Minibinder substitutions against RimP

The target is ribosome maturation factor RimP from Rikenellaceae.

Target sequence: MIETKKIIEAAERHLEGSDMFVVECTSTPGNEIELTIDSDTSVGIDACAELSRAVEAQFDRDEEDFSLTVMSAGIGSELKSLRQYRKLAGKSAEVLLTSGVKILAKLEEVTDEGITLSYEEKQAVEGKKKKQLVKVTRSYPFDQIKYTKEWLDFK

Starting binder sequence: MKKEIFEVILINEKGYQSLRLVVLKEDKSIRFSYTNTNKPFKKEDFKKKGVTIIFVDSKEELIKTFKKISEEVLKKLQ

Co-folded model of the target and the binder:
Amino acid sequence: MIETKKIIEAAERHLEGSDMFVVECTSTPGNEIELTIDSDTSVGIDACAELSRAVEAQFDRDEEDFSLTVMSAGIGSELKSLRQYRKLAGKSAEVLLTSGVKILAKLEEVTDEGITLSYEEKQAVEGKKKKQLVKVTRSYPFDQIKYTKEWLDFK
Amino acid sequence: MKKEIFEVILINEKGYQSLRLVVLKEDKSIRFSYTNTNKPFKKEDFKKKGVTIIFVDSKEELIKTFKKISEEVLKKLQ
Repeated sequence: MIETKKIIEAAERHLEGSDMFVVECTSTPGNEIELTIDSDTSVGIDACAELSRAVEAQFDRDEEDFSLTVMSAGIGSELKSLRQYRKLAGKSAEVLLTSGVKILAKLEEVTDEGITLSYEEKQAVEGKKKKQLVKVTRSYPFDQIKYTKEWLDFK
Repeated sequence: MKKEIFEVILINEKGYQSLRLVVLKEDKSIRFSYTNTNKPFKKEDFKKKGVTIIFVDSKEELIKTFKKISEEVLKKLQ
């Protein structure tokens, strides 16, 4: 069985100096290896094919055979790394908190500890009879976040 | 919440390389992948619904045809 750590190391060597990065790598007992990459900009199919060749060159199929799939991280997929969060900064996000609360917000800031969201919320306002929509800015540590996805306002 | 998947797989003549486009309609997510497999696809293997399989004659045609199809699919999702 090929260790995913070795696959990741080979991929990172090939991607060094580019704006592409490894998101995750998984393997089955049958050596069906899936390597997911993302980019600060966009991932093209040519880049996936090139990476596949570079990684495969580090292993001998005669010693241990395998299947390698190199795939792009999809638009609308749950974010799995800090770099993907930073790519989303300034854009709209769907965030599900561990409390079960779902927030549709602008992602204002990303740190190693968590994120800052801005969104509208109904609050009591002095001198007003009804609650009003007020823009709030709040920070959430990563351990309070179940998932984050890019929120695309499609028509 | 039910996930619906639309898949196009282009496979080269020998079946060892494939390009795959996956659309998850509910999430409006699109993924593509390049697979080099040790268990090559064979023409008789596939009647799976929701998957379109196209065999192409060369590596150059594999990538060219994939780009054309993915562009058309993306336009339909907008």

Every structure and every verdict on binding here comes from computation, with no measurement behind it.

Round 1 tries K39→Y, which ranks worse than the starting design. The binder's K39 sits in a loop and only grazes target E32. With tyrosine the binder cannot be placed reliably, so there are no new contacts to compare. Losing a positive charge near the glutamate is one possible cause.

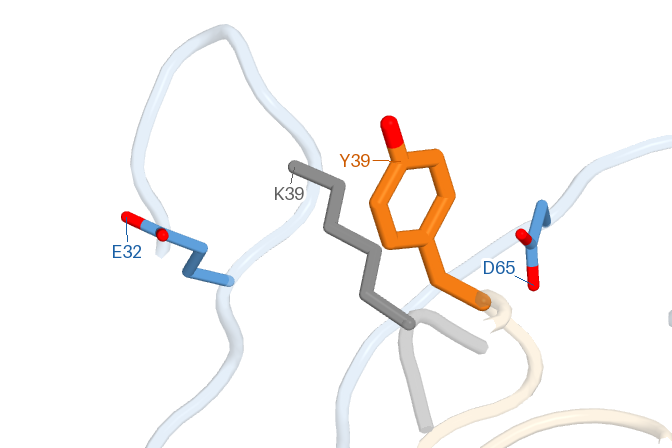
K39→Y beside target E32 and D65, with the old side chain in gray, the new one in orange and target residues in blue. Each close-up shows one of several predicted models, with close polar atoms joined by dashes; the text counts only contacts that most of the models share.

In round 2, S33→V comes out far behind the starting design in the prediction. S33 lies in the binder's third strand and rests against target M71. Valine usually suits both a strand and a methionine neighbor, yet it yields no dependable model of the complex. The site may need serine's small size or its hydroxyl.

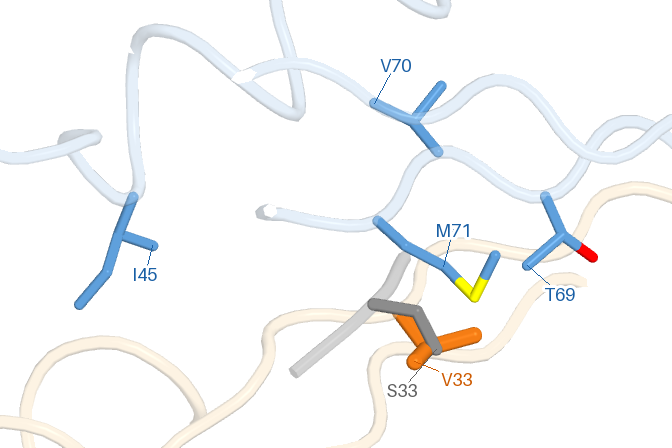
S33→V with target I45, T69, V70 and M71.

Round 3 makes S29→D, which ranks about level with the starting design and is not kept. Early in the binder's third strand, serine brushes target I75, and aspartate brushes target G74 and I75. Contact this light may explain why the added charge matters little.

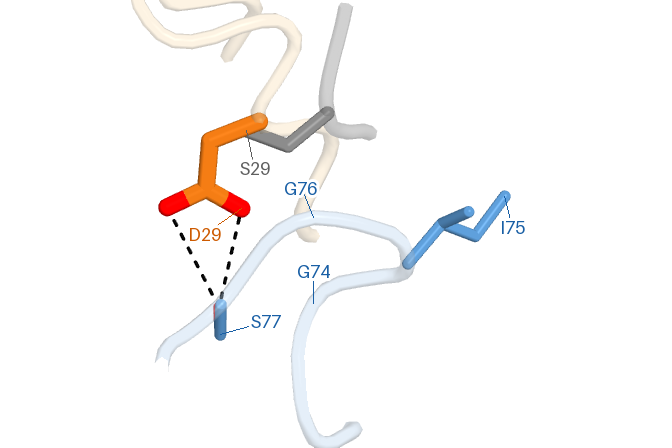
S29→D near target G74, I75, G76 and S77.

S33→L, in round 4, ranks worse than the starting design. Leucine offers more hydrocarbon where serine meets target M71, but the modelled binder finds no clear placement. Both hydrophobic replacements fall behind, which suggests a preference for a small polar residue. Size alone is unlikely to be the reason, since the larger leucine costs less than valine.

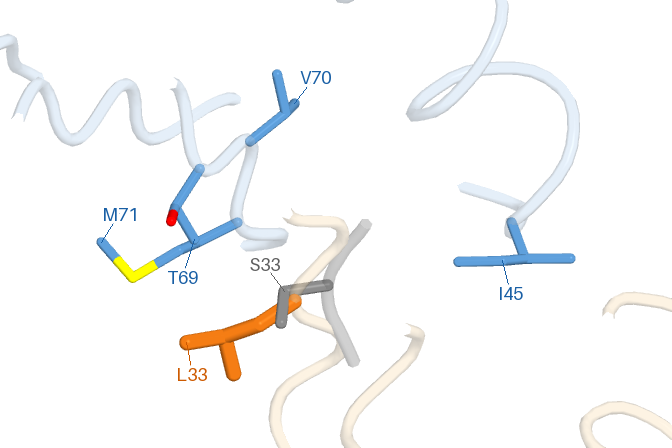
S33→L with target I45, T69, V70 and M71.

With E72→K in round 5, the variant comes out behind the starting design. E72 is in the binder's second helix and has no lasting contact with the target, and the lysine variant gives an uncertain complex. The contacts do not explain the cost of this charge reversal.

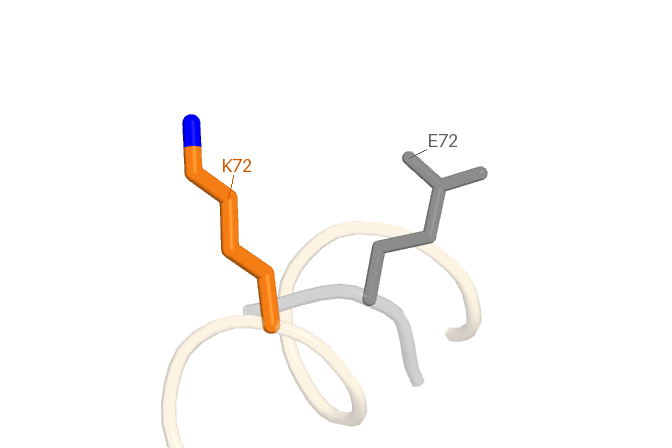
E72→K, with the variant laid onto the earlier design's pose and no target residue close enough to draw.

Round 6 tests T35→A, and it ranks worse than the starting design. In the binder's third strand, T35 lies against target T69 and hydrogen bonds to it. Alanine has no hydroxyl for that bond and is less inclined to form a strand. Either could matter, though the variant has no trustworthy bound structure to check.

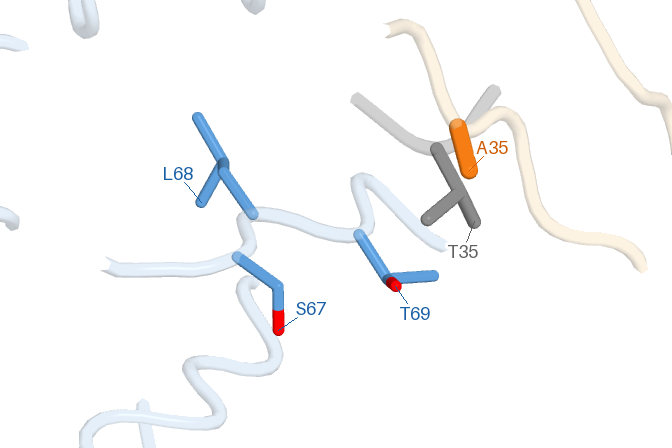
T35→A opposite target S67, L68 and T69.

In round 7, F32→V comes out ahead in the prediction and gives the best design so far. The binder's F32, in the third strand, touches target V43, G44, I45, C48 and S72. Valine gives up that packing but keeps the backbone hydrogen bonds to target S72. Its preference for strands might help the pairing here, but the contacts themselves show no reason for the gain.

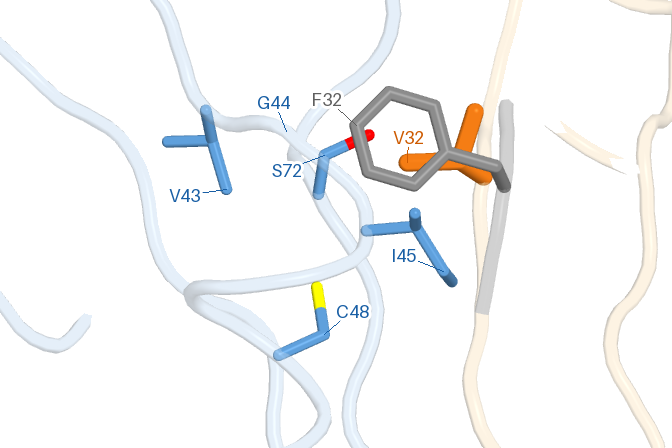
F32→V among target V43, G44, I45, C48 and S72.

Round 8 applies V32→I, which roughly ties with the best design so far, so valine stays. Isoleucine holds the same bonds to target S72, and its extra carbon brings it against target G44 and I45. More packing at this position again brings no predicted advantage.

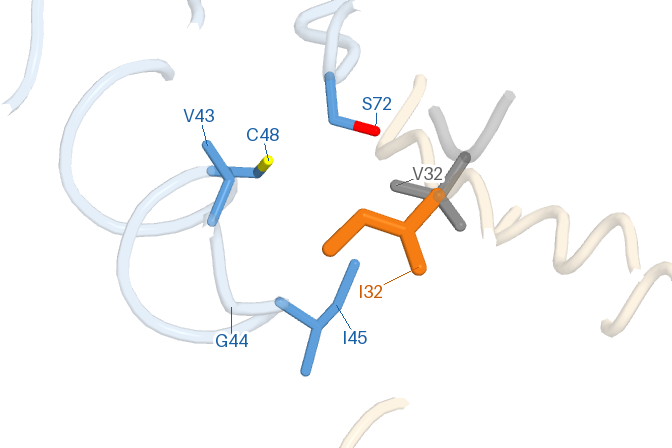
V32→I among target V43, G44, I45, C48 and S72.

N38→T ranks worse than the best design so far in round 9. In the binder loop after the third strand, N38 touches target D65 and hydrogen bonds to it, and threonine does both as well. The contacts leave the drop unexplained, although asparagine's longer reach or its ease in turns may suit this loop.

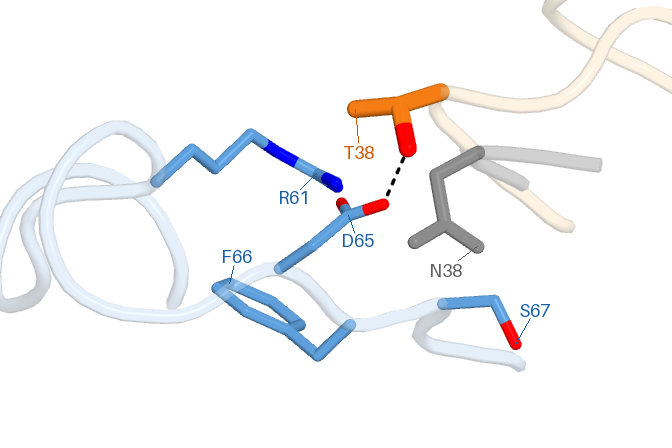
N38→T near target R61, D65, F66 and S67.

Round 10 introduces D27→W, which ranks better and is carried forward with F32→V. The aspartate, in the binder loop before the third strand, forms a salt bridge with target K149. Tryptophan instead lies against target I75 and L152, and binder R31 picks up contact with target G74. Covering nonpolar surface with a broad ring appears to be worth more here than the charge pair.

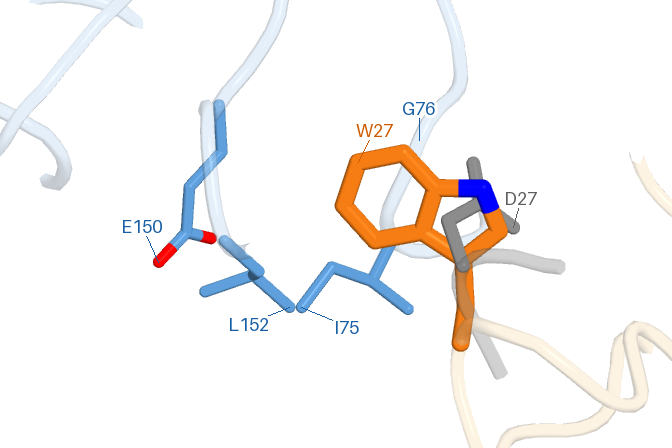
D27→W with target I75, G76, E150 and L152, the old binder laid onto the new pose.

In round 11, Y34→L falls far behind the best design so far. From the binder's third strand, Y34 covers C48, A49 and S52 on a target helix while its backbone pairs with target V70. Leucine keeps all of this except the contact with target S52, which now hydrogen bonds to binder N36. That bond does not make up the loss, suggesting that tyrosine's reach across the helix matters.

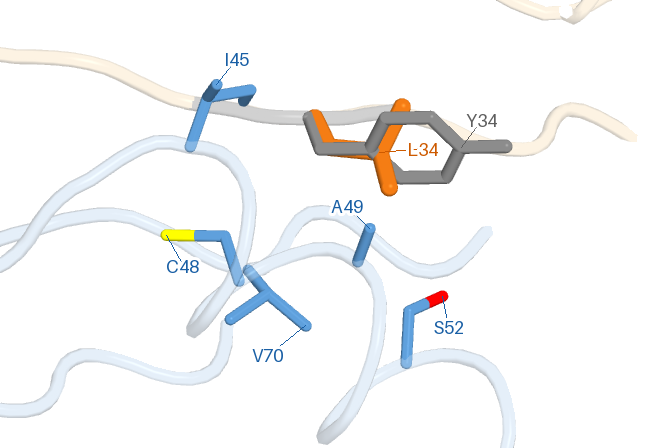
Y34→L against target I45, C48, A49, S52 and V70.

Round 12 tries T37→K, and the variant ranks far worse. At the end of the binder's third strand, threonine lightly meets target F66 and S67, whereas lysine skims target R61 and S67. Elsewhere, binder W27, R31 and S33 lose their respective contacts with target I75, G74 and M71. Binder R31 moves onto target M71, binder V32 meets target C48, and binder K59 forms a salt bridge with target D46. A positive charge near the target's arginine may be unsettling the whole strand.

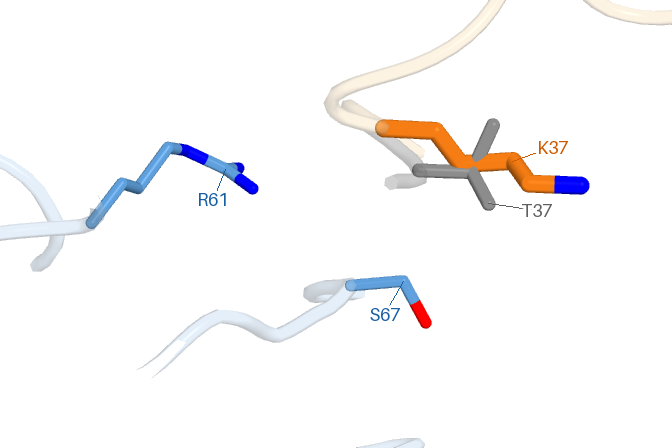
T37→K beside target R61 and S67.

T35→W, in round 13, comes out far behind in the prediction. It removes the binder hydroxyl that bonds to target T69, and no credible bound arrangement emerges. With both alanine and tryptophan behind, the position seems to favor threonine's compact polar side chain, and the large ring may also crowd the paired strands.

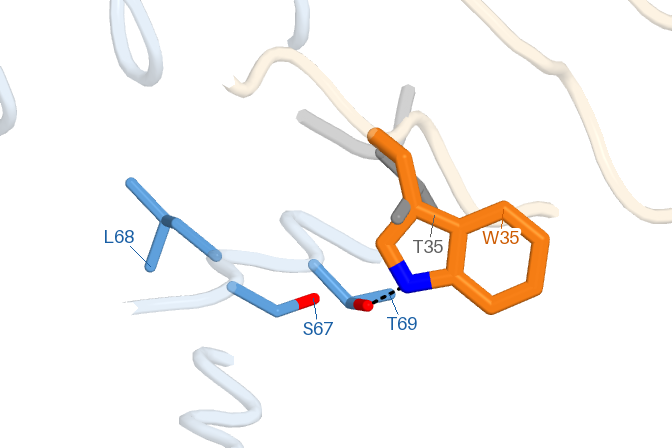
T35→W opposite target S67, L68 and T69.

Round 14 makes R31→H, which ranks worse than the best design so far. Arginine, in the binder's third strand, rests on target G74. Histidine instead touches target I75 and hydrogen bonds to the backbone of target A73. Despite these new contacts, the long, flexible arginine may fit this target loop better than a short ring.

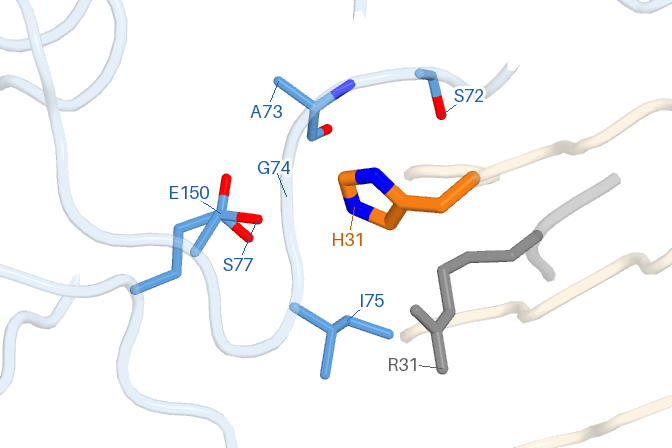
R31→H with target S72, A73, G74, I75, S77 and E150.

In round 15, I63→V ranks far worse. I63, in the binder's second helix, just reaches target I45 and D46. Valine has no consistent target contact, and binder R31 loses its contact with target G74. These small changes hardly account for so large a drop. Isoleucine may also support the binder's own fold.

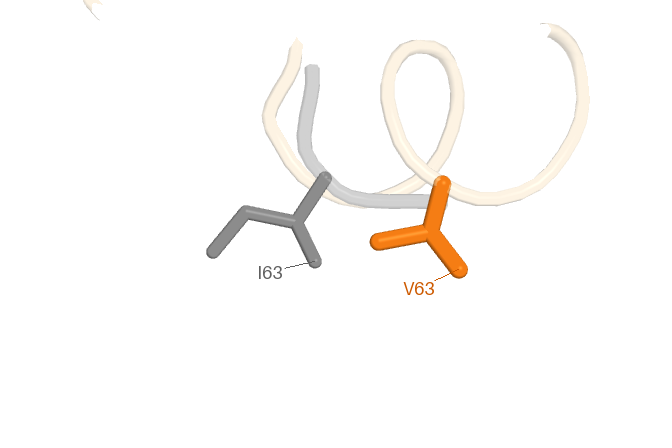
I63→V, with the old binder laid onto the new pose and no target residue close enough to draw.

Round 16 tests L24→D, which comes out ahead and joins F32→V and D27→W in the best design so far. In the binder's second strand, leucine grazes target I75 and aspartate grazes target F154. The larger change is at binder W27, which leaves target I75 and L152, settles against target Y147, and makes hydrogen bonds to the backbone of target G76 and, through its own backbone, to target K149. Binder R31 stops resting on target G74. The benefit is probably indirect, arising from the reseated tryptophan loop.

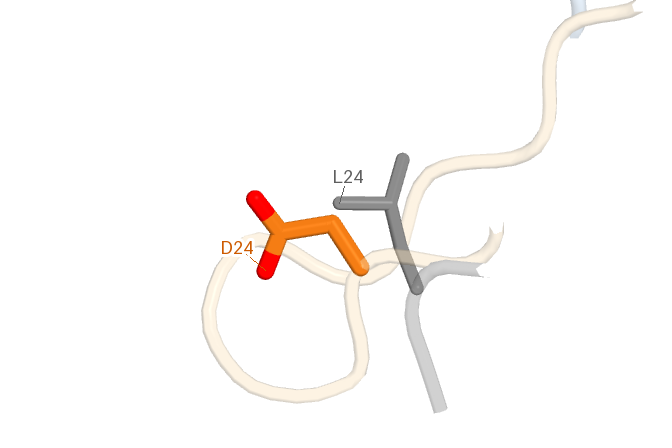
L24→D, with the old binder laid onto the new pose and no target residue close enough to draw.

With V32→F in round 17, the ranking is essentially unchanged, and valine is retained. In this background the binder's valine touches target I45. Phenylalanine adds target V43, G44, C48 and S72 and keeps the backbone pairing, but another hydrogen bond to target S72 goes, and binder Y34 loses target C48. These changes may cancel out, and valine's earlier advantage appears to depend on the rest of the design.

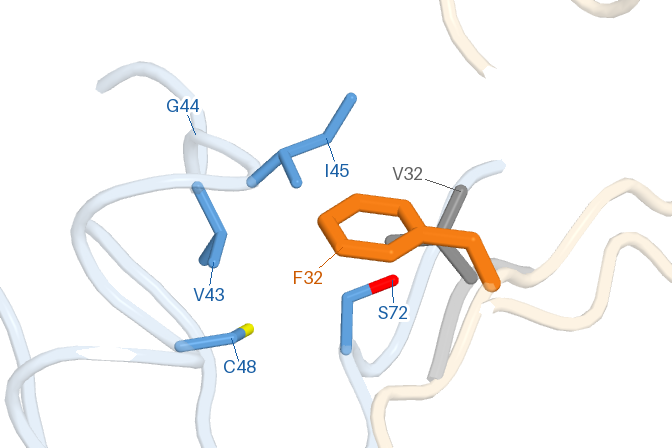
V32→F among target V43, G44, I45, C48 and S72.

Round 18 applies K28→I, which lands far behind the best design so far. K28 opens the binder's third strand, lying along target F154 and hydrogen bonding to its backbone. Isoleucine touches target L152 and F154 but lacks that bond. Binder W27 also loses its packing with target Y147 and its bond to target K149, and binder S29 leaves target G76. New contacts from binder Q17, S29 and N38 to target I45, I75 and R61, respectively, do not compensate.

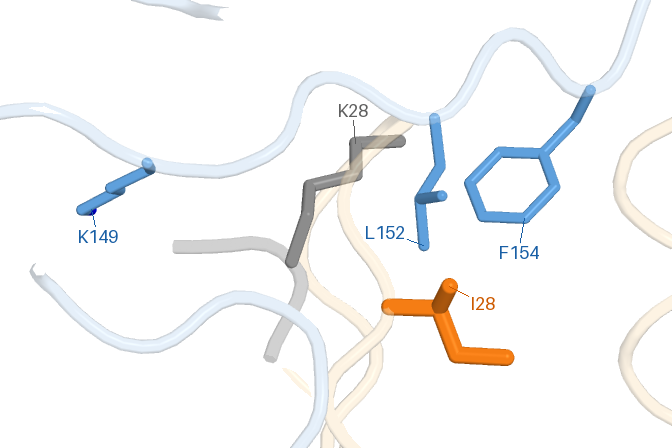
K28→I near target K149, L152 and F154.

In round 19, K28→L ranks far worse. Leucine still meets target F154 but makes no hydrogen bond to it. Binder W27 trades target G76 and Y147 for target W151, binder Q17 replaces binder L19 against target I45, and binder N38 gains target R61. Both hydrophobic replacements lose the bond and disturb the tryptophan, so lysine's polar tip plausibly anchors this end of the interface.

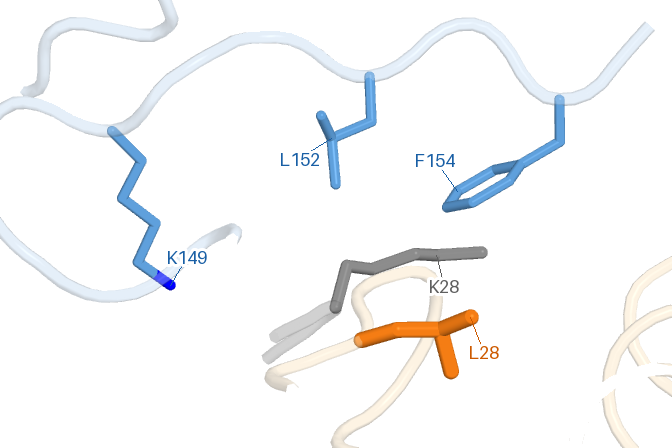
K28→L near target K149, L152 and F154.

The best design overall is the one from round 16, carrying L24→D + D27→W + F32→V. It ranks far better than the start, and its interface is predicted with confidence.

Final binder sequence: MKKEIFEVILINEKGYQSLRLVVDKEWKSIRVSYTNTNKPFKKEDFKKKGVTIIFVDSKEELIKTFKKISEEVLKKLQ

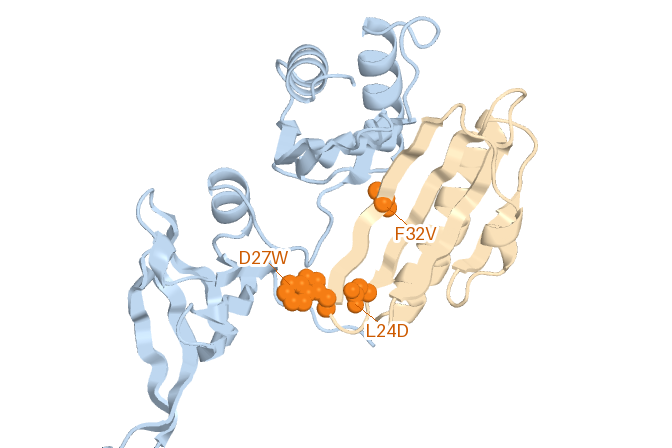
The whole final complex, with the target in pale blue, the binder in pale orange and the side chains that differ from the start as orange spheres.

The predictions favor a binder that pairs a strand with this target, with the backbones of binder I30, V32, Y34 and N36 bonding to target I75, S72, V70 and L68. Along that binder strand and just past it, they prefer arginine at 31, a small serine at 33 against target M71, tyrosine at 34 across the target helix, threonines at 35 and 37 facing target T69 and S67, and asparagine at 38 by target D65. Binder position 32 is more tolerant: valine serves, and larger hydrophobic residues add no predicted benefit.

At the other end of the strand, the favored binder has tryptophan at 27 against target Y147 and K149, lysine at 28 bonding to the backbone of target F154, and aspartate at 24. Binder L19, F66 and K67 gather around target I45, with the lysine also pairing with target D46, and binder I63 is worth keeping despite its slight contact. The predictions argue against swapping the binder's polar residues at 28, 33 or 35 for hydrophobic ones, shrinking 34 or 63, putting lysine at 37 or 72, or putting tyrosine at 39.